# Fitting a nanobody to a Nitrospira DUF2513 protein

The surface this nanobody covers combines helices, strands and an N-terminal loop, with greasy and aromatic side chains lying among charged ones. It belongs to a DUF2513 domain-containing protein from Nitrospira.

Target sequence: MTMSIAIDRAHIQRVLTALRERGTRCPLESIEGLCSDLTTDQIFLAVDYLTRKGQVCLTLDTDRNYWVQA

Starting nanobody: EVQLVESGGGLVKPGGSLRLSCAASGFTSDIYEMAWFRQAPGKEREFVSAILVGGSTYYADSVKGRFTISRDNAKNSLYLQMNSLRAEDTAVYYCAANVDLRGLITFDYWGQGTLVTVSS

Predicted structure:
């Protein structure tokens, strides 16, 4: 069974803008500080959407830390 | 042959506790991420908690401090300890998994769900 998740365009744009303003890759856990008005699930939904659209890159380093870069 | 099977749901009074389990079988590669979602009748599915490949855990704000996700990699099992349950936690709870780095909470593999009812 595949479940759909509703996505808010305002949250997507908020996260994209924050990542673009940073200009470098961002530790996943740091995005909450950049977008403190958003919840963890709102941030994760936005990152997943942006990754699938090719607007950000989600990567996992050799120490198993997640990184996000616009 | 790929299966995620949830168990542990049931009827519990407000303030009570339940522990959900999810057994994963039939996967031919490592499981990267596992997560719990829930869906109440007439509502959209919502994220509950995730455990990432590095061991980091994340929680929806509505469950932080009350729910604890854990994983046993040797058994390919996922757990959700739910404490201080409220009526608003009533939902079907689903286990989800990914076998590659596809997303943080966008999943391709899902269980059939286990019902949790919190009622007086």
């Amino acid at each position: 069974m595949t479940m759909s998740i509703a996505i808010d365009r305002a949250h997507i744009q908020r996260v994209l803008t924050a990542l673009r303003e940073r200009g470098t890759r961002c530790p996943l856990e740091s995005i909450e500080g950049l977008c403190s008005d958003l919840t963890t699930d709102q941030i994760f939904l936005a990152v997943d959407y942006l990754t699938r659209k090719g607007q950000v890159c989600l990567t996992l380093d050799t120490d198993r830390n997640y990184w996000v870069q616009a | 042959e790929v299966q995620l099977v949830e168990s542990g749901g049931g009827l519990v009074k407000p303030g009570g506790s339940l522990r959900l389990s999810c057994a994963a079988s039939g996967f031919t590669s490592d499981i990267y991420e596992m997560a719990w979602f829930r869906q109440a009748p007439g509502k959209e599915r919502e994220f509950v908690s995730a455990i990432l490949v590095g061991g980091s855990t994340y929680y929806a704000d509505s469950v932080k401090g009350r729910f604890t996700i854990s994983r046993d990699n040797a058994k390919n099992s996922l757990y959700l300890q739910m404490n201080s349950l409220r009526a608003e936690d009533t939902a079907v709870y689903y286990c989800a998994a990914n076998v590659d780095l596809r997303g943080l909470i966008t999943f391709d593999y899902w269980g059939q769900g286990t019902l949790v009812t919190v009622s007086s």

Numbering runs sequentially along each chain, not by an antibody scheme. The nanobody's third binding loop, CDR3, lies across target Phe44, Leu45 and Asp48, while CDR1 and CDR2 approach target Leu60 and Tyr66.

All structures and binding outcomes here are computer predictions, not measurements. Each trial makes substitutions in the baseline, the best nanobody so far, and they carry forward only if the variant scores above it.

## 1. Leu104Arg

Problem: In CDR3, Leu104 nestles among target Leu28, Phe44, Val47, Leu58 and Tyr66, with a backbone hydrogen bond to target Asp48. Can arginine take its place?

Solution: The variant scores below the baseline, with no reliable placement on the target. Burying a charge in this greasy pocket is probably costly.

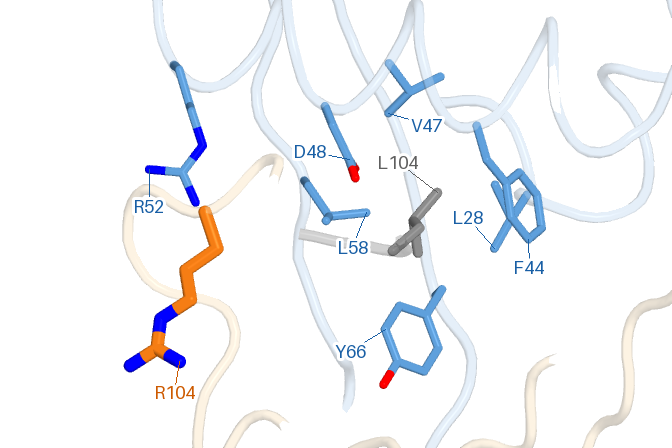
Leu104Arg overlaid on the baseline pose near target Phe44, Val47 and Leu58, with the old side chain gray, the new one orange and target residues blue. Each close-up shows one of several predicted models, with close polar atoms joined by dashes; only those that persist from model to model count as bonds in the text.

## 2. Tyr59Asp and Arg102Glu

Problem: Tyr59 in CDR2 grazes target Thr40, and Arg102 in CDR3 grazes target Arg52. What happens when both become acidic?

Solution: The pair underperforms in silico, and its pose is uncertain. Added negative charge may suit the nearby target Asp41 and Asp48 poorly, though neither substitution is tested alone.

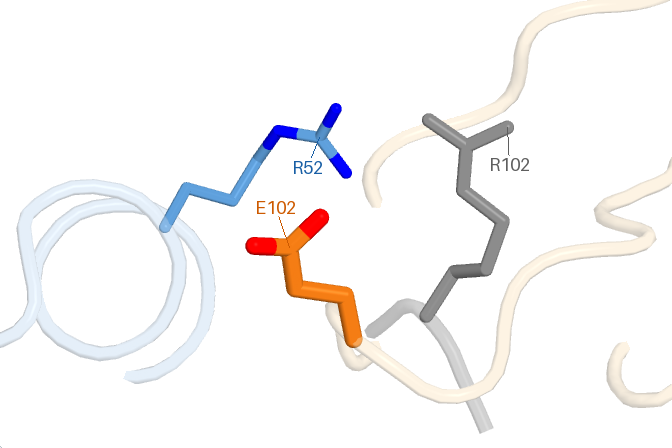
Arg102Glu beside target Arg52.

## 3. Leu104Tyr

Problem: Leu104 occupies the pocket between target Phe44 and Leu58. How does an aromatic ring fare there?

Solution: Tyrosine scores below leucine and yields no dependable pose. Its ring and hydroxyl may need more room than the pocket offers.

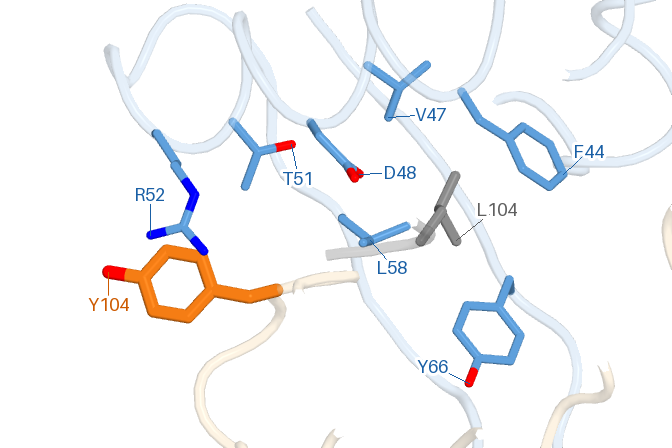
Leu104Tyr overlaid on the baseline pose, with target Phe44, Val47 and Leu58.

## 4. Leu52Asn and Ile105Met

Problem: Leu52 in CDR2 rests on target Tyr66. Ile105 in CDR3 meets target Asp41, Phe44 and Leu45, its backbone bonding to target Asp48. What do asparagine and methionine do?

Solution: Together they underperform, leaving the modelled complex uncertain. Either the polarity of asparagine or the flexibility of methionine could loosen the packing.

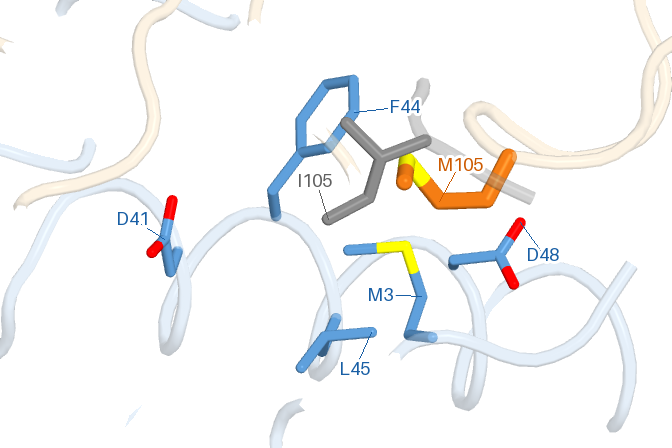
Ile105Met near target Asp41, Phe44 and Leu45.

## 5. Val53Ser

Problem: Val53 in CDR2 leans against target Leu60 and Tyr66. Does a small polar residue suit this spot?

Solution: Serine scores below the baseline, without a clear pose. It probably covers these neighbors less well than valine's methyl groups do.

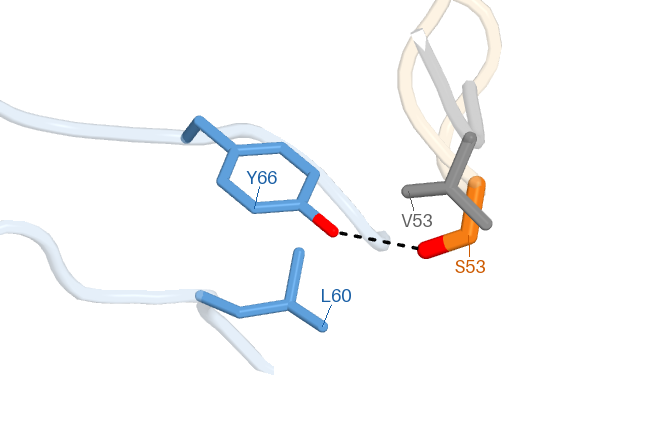
Val53Ser with target Leu60 and Tyr66.

## 6. Glu33Gln

Problem: Glu33 in CDR1 only brushes target Tyr66. What follows from turning its acid into an amide?

Solution: The variant scores far above the baseline and replaces it. Gln33 now lies against target Tyr66, plausibly because it keeps glutamate's shape without bringing a charge up to the ring.

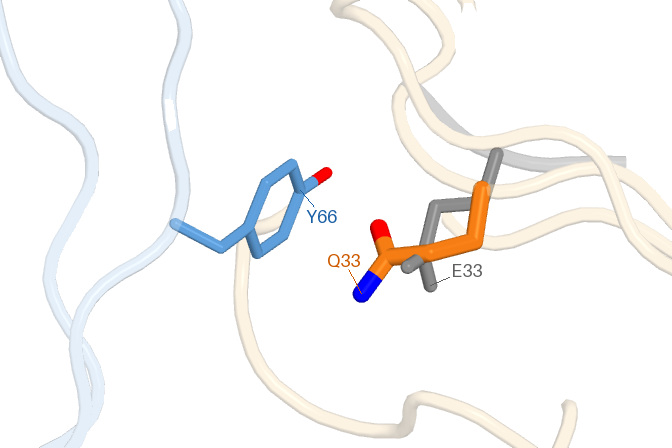
Glu33Gln beside target Tyr66.

## 7. Tyr58Arg and Phe107Ile

Problem: Tyr58 in CDR2 covers target Thr40 and Phe44, while Phe107 in CDR3 skims target Met1 and Thr2. How does replacing both rings play out?

Solution: The pair scores far below the new baseline and cannot be placed reliably. Losing the Tyr58 packing is a plausible cause, but the two effects cannot be separated.

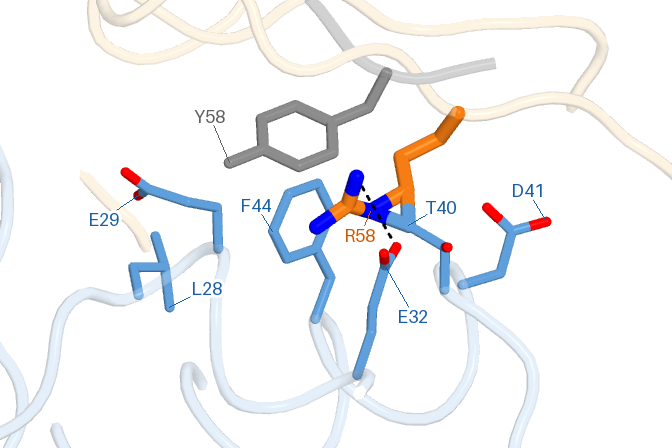
Tyr58Arg near target Thr40, Asp41 and Phe44.

## 8. Ile105Arg

Problem: Ile105 touches target Phe44 and Leu45, between target Asp41 and Asp48. Does a positive charge fit here?

Solution: Arginine underperforms by a wide margin, with no trustworthy pose. The nearby acids apparently cannot make up for disturbed hydrophobic packing.

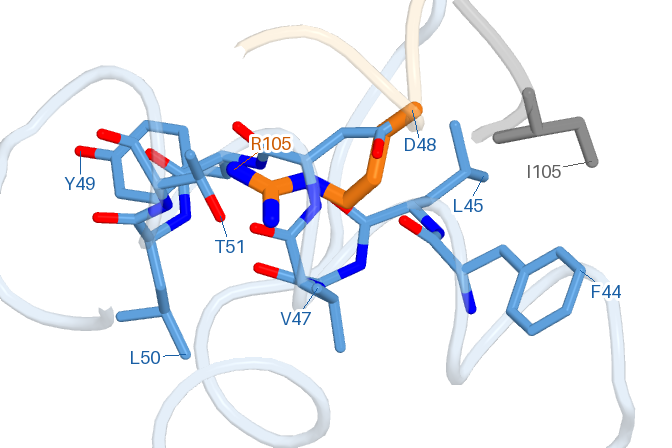
Ile105Arg overlaid on the baseline pose near target Phe44, Leu45 and Asp48.

## 9. Gly54Leu and Gly103Asn

Problem: Gly54 in CDR2 hardly reaches target Arg64 and Tyr66, and Gly103 in CDR3 just brushes target Asp48. What if both gain side chains?

Solution: The result falls far below the baseline, its pose unresolved. Either glycine may permit a tight turn or close approach that larger residues obstruct.

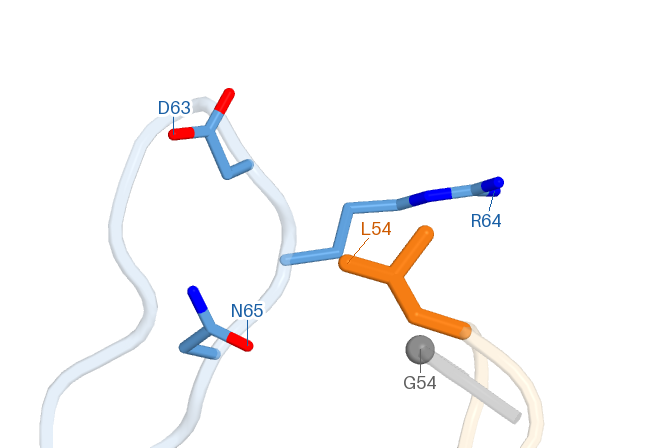
Gly54Leu overlaid on the baseline pose beside target Asp63, Arg64 and Asn65.

## 10. Leu104Ile

Problem: Leu104 sits among target Leu28, Phe44, Val47, Leu58 and Tyr66. Does moving its branch point matter?

Solution: The two score about level, so leucine stays. Ile104 keeps the backbone bond and most of the pocket but loses target Val47 and Tyr66, while contacts shift elsewhere. The pocket seems to accept either branched hydrocarbon.

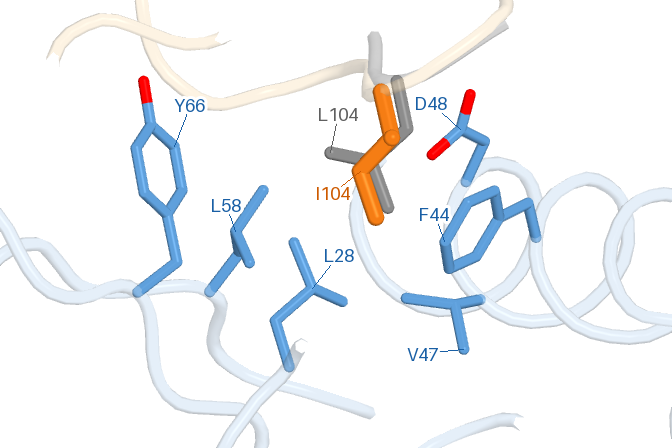
Leu104Ile among target Leu28, Phe44 and Leu58.

## 11. Gly54Tyr

Problem: Gly54 lies at the fringe of target Arg64 and Tyr66. What does tyrosine do here on its own?

Solution: It scores far below the baseline, and no convincing pose emerges. Bulk here probably crowds the target or strains CDR2.

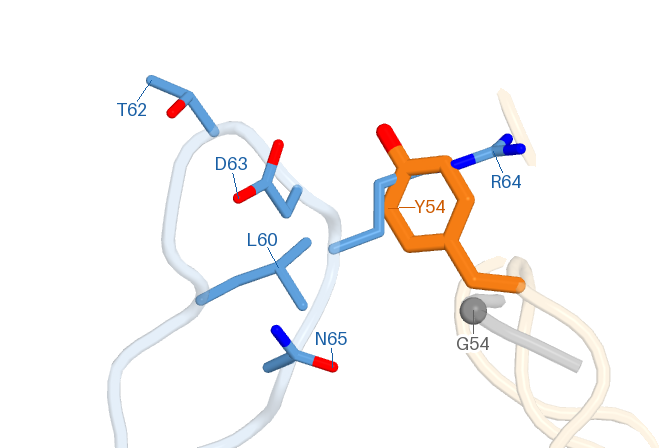
Gly54Tyr overlaid on the baseline pose near target Leu60, Asp63 and Arg64.

## 12. Val53Tyr and Leu104Tyr

Problem: Val53 touches target Leu60 and Tyr66, and Leu104 fills the adjoining pocket. How do tyrosines at both positions fare?

Solution: They underperform heavily in silico, with no settled pose. Crowding at position 104 would agree with trial 3, but the share due to Val53Tyr is unknown.

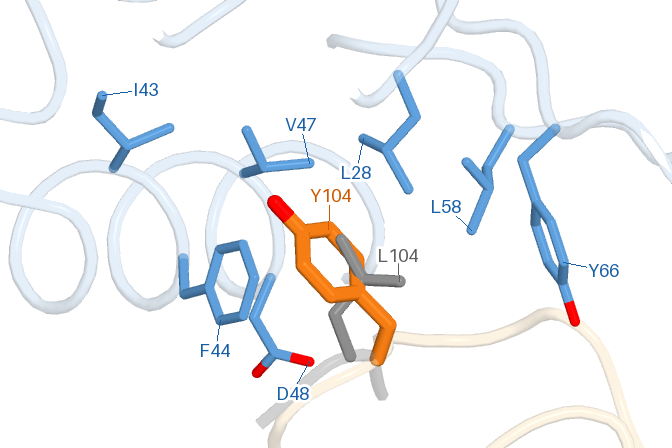
Leu104Tyr among target Leu28, Phe44, Leu58 and Tyr66.

## 13. Ile105Tyr and Thr106Tyr

Problem: Ile105 rests on target Asp41, Phe44 and Leu45, while Thr106 hydrogen-bonds to target Asp48 and Arg52. Does this helix accommodate adjacent rings?

Solution: The variant scores far below the baseline. Tyr105 still lies along the helix, but Tyr106 only touches target Arg52, without threonine's hydrogen bonds, and binder Gln33 leaves target Tyr66. Together the rings may shift the nanobody out of register.

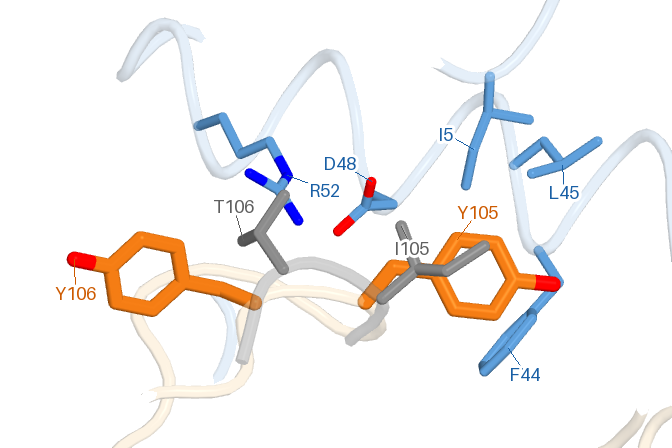
Ile105Tyr and Thr106Tyr near target Phe44, Asp48 and Arg52, with the baseline overlaid on the new pose.

## 14. Ile105Glu

Problem: Ile105 covers target Phe44 and Leu45. What does an acid do in its place?

Solution: Glutamate underperforms badly, and its placement is uncertain. It likely sacrifices greasy contact while repelling target Asp41 and Asp48.

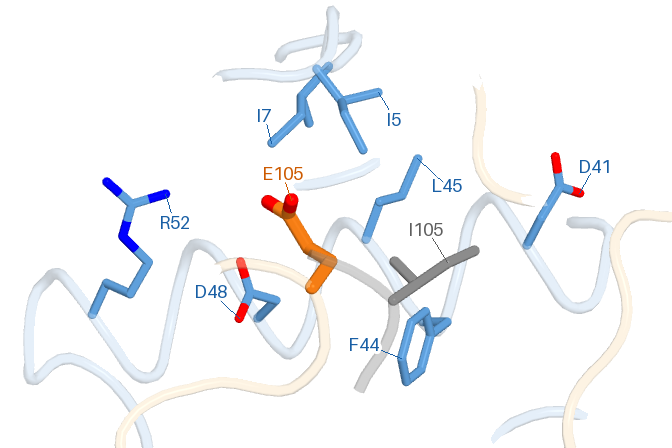
Ile105Glu near target Asp41, Phe44, Leu45 and Asp48.

## 15. Tyr32Val

Problem: Tyr32 in CDR1 contacts target Leu60. What happens with the smaller valine?

Solution: The variant scores on a par with the baseline, which keeps tyrosine. Val32 merely grazes target Tyr66, but binder Gln33 and the Val53 backbone gain hydrogen bonds to that residue, perhaps offsetting lost packing.

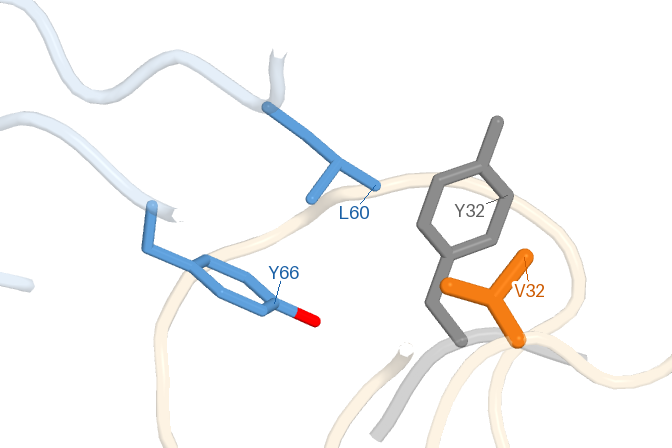
Tyr32Val with target Leu60 and Tyr66.

## 16. Leu101Val

Problem: Leu101 in CDR3 lies over the strands at target Leu58, Thr59, Leu60 and Tyr66. How does a shorter side chain compare?

Solution: Valine outperforms leucine in silico and joins the baseline. It keeps these contacts except target Leu60. Binder Val53 gains target Arg64 and a backbone bond to target Tyr66, and binder Arg102 reaches target Thr51, although some framework contacts lapse. Less bulk may let the loops settle closer.

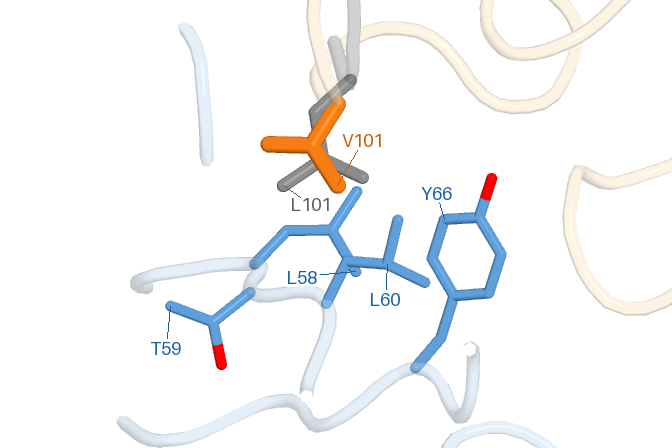
Leu101Val over target Leu58, Thr59, Leu60 and Tyr66.

## 17. Val99Thr and Thr106Tyr

Problem: Val99 in CDR3 has no lasting target contact, and Thr106 hydrogen-bonds to target Asp48 and Arg52. What comes of changing both?

Solution: The pair scores above the baseline, and both carry forward. Tyr106 spreads across target Leu45, Asp48 and Arg52, keeping the backbone bond to Asp48, while Thr99 stays off the interface. The ring may fit better beside Ile105 than beside the tyrosine of trial 13, but Thr99 or the inherited Val101 could also matter.

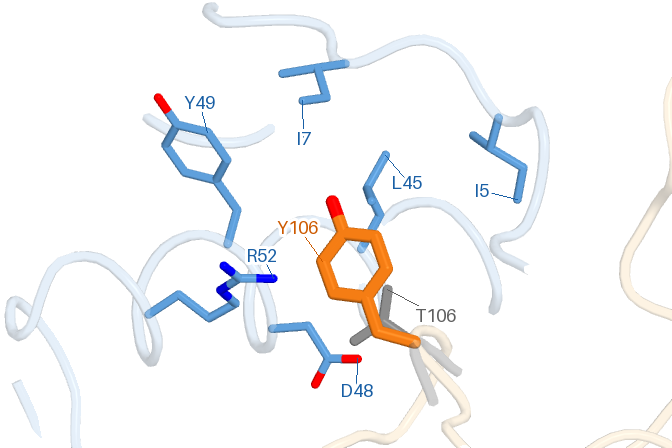
Thr106Tyr near target Leu45, Asp48 and Arg52.

## 18. Ile105Arg and Tyr106Ser

Problem: Ile105 now reaches target Met3 and Ile5 as well as the helix, where Tyr106 covers target Leu45, Asp48 and Arg52. Can polar residues serve here?

Solution: This variant lands far below the baseline, lacking a credible pose. Arginine probably disrupts packing as in trial 8, and losing the ring may add to the cost.

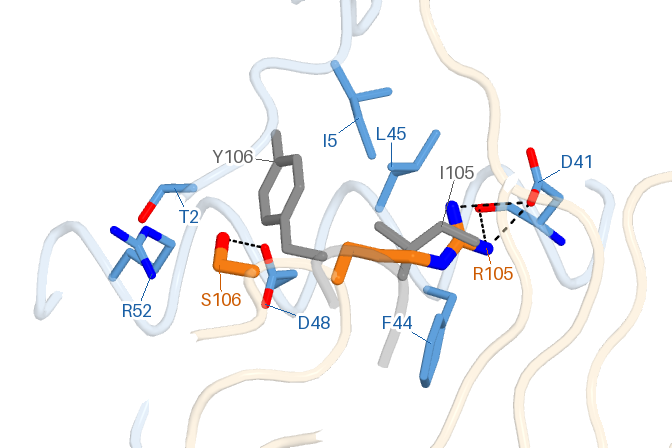
Ile105Arg and Tyr106Ser near target Phe44, Leu45, Asp48 and Arg52.

## 19. Gln33His

Problem: Gln33 both touches and hydrogen-bonds to target Tyr66. Can histidine do the same job?

Solution: Histidine scores far below glutamine. It keeps both interactions, while binder Val101 loses target Thr59 and Leu60 and the framework gains contacts with target Met3. The rigid ring may nudge CDR3, but the contacts do not explain so large a drop.

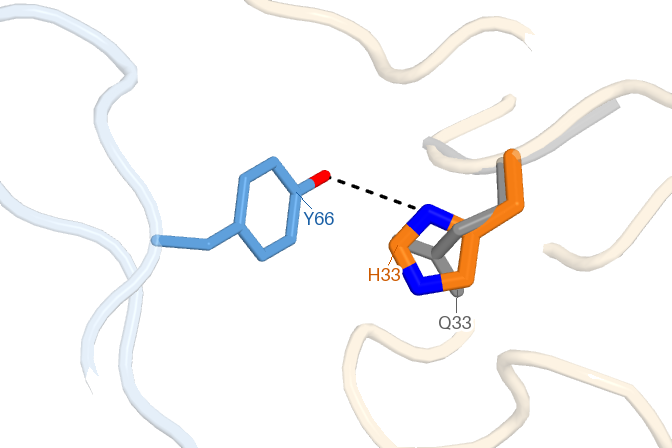
Gln33His beside target Tyr66.

## What this target wants

The best design comes from trial 17 and carries Glu33Gln, Val99Thr, Leu101Val and Thr106Tyr. It scores far above the start, and its interface is predicted with confidence.

Final nanobody: EVQLVESGGGLVKPGGSLRLSCAASGFTSDIYQMAWFRQAPGKEREFVSAILVGGSTYYADSVKGRFTISRDNAKNSLYLQMNSLRAEDTAVYYCAANTDVRGLIYFDYWGQGTLVTVSS

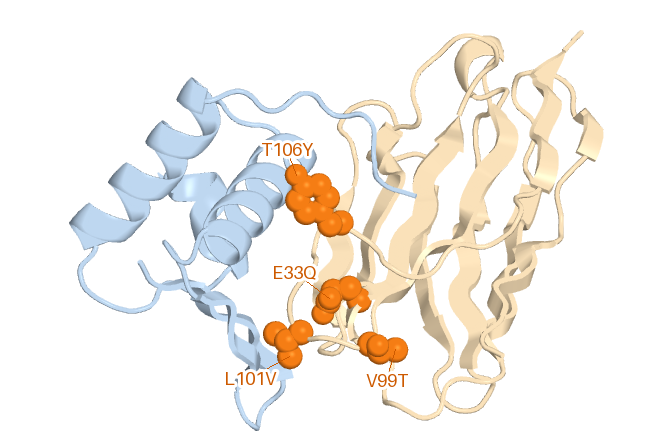
The final complex, with the target pale blue, the nanobody pale orange and side chains that differ from the start as orange spheres.

The predictions favor a hydrophobic CDR3 whose backbone at positions 104 to 106 hydrogen-bonds to target Asp48. Position 104 suits leucine or isoleucine in the pocket by target Phe44 and Leu58, and position 105 suits isoleucine against the helix. Valine is preferred to leucine at 101. Tyrosine at 106 is favored in the company of Thr99 and Ile105.

Around target Tyr66, the predictions favor glutamine over glutamate or histidine at binder position 33, with valine at 53 and glycine at 54. Position 32 accepts tyrosine or valine. Binder Leu52 and Tyr58 look worth keeping, though that evidence comes only from paired substitutions.

The changes to avoid, by these predictions, are arginine or tyrosine at 104, either charge at 105, serine at 53 and bulk at 54.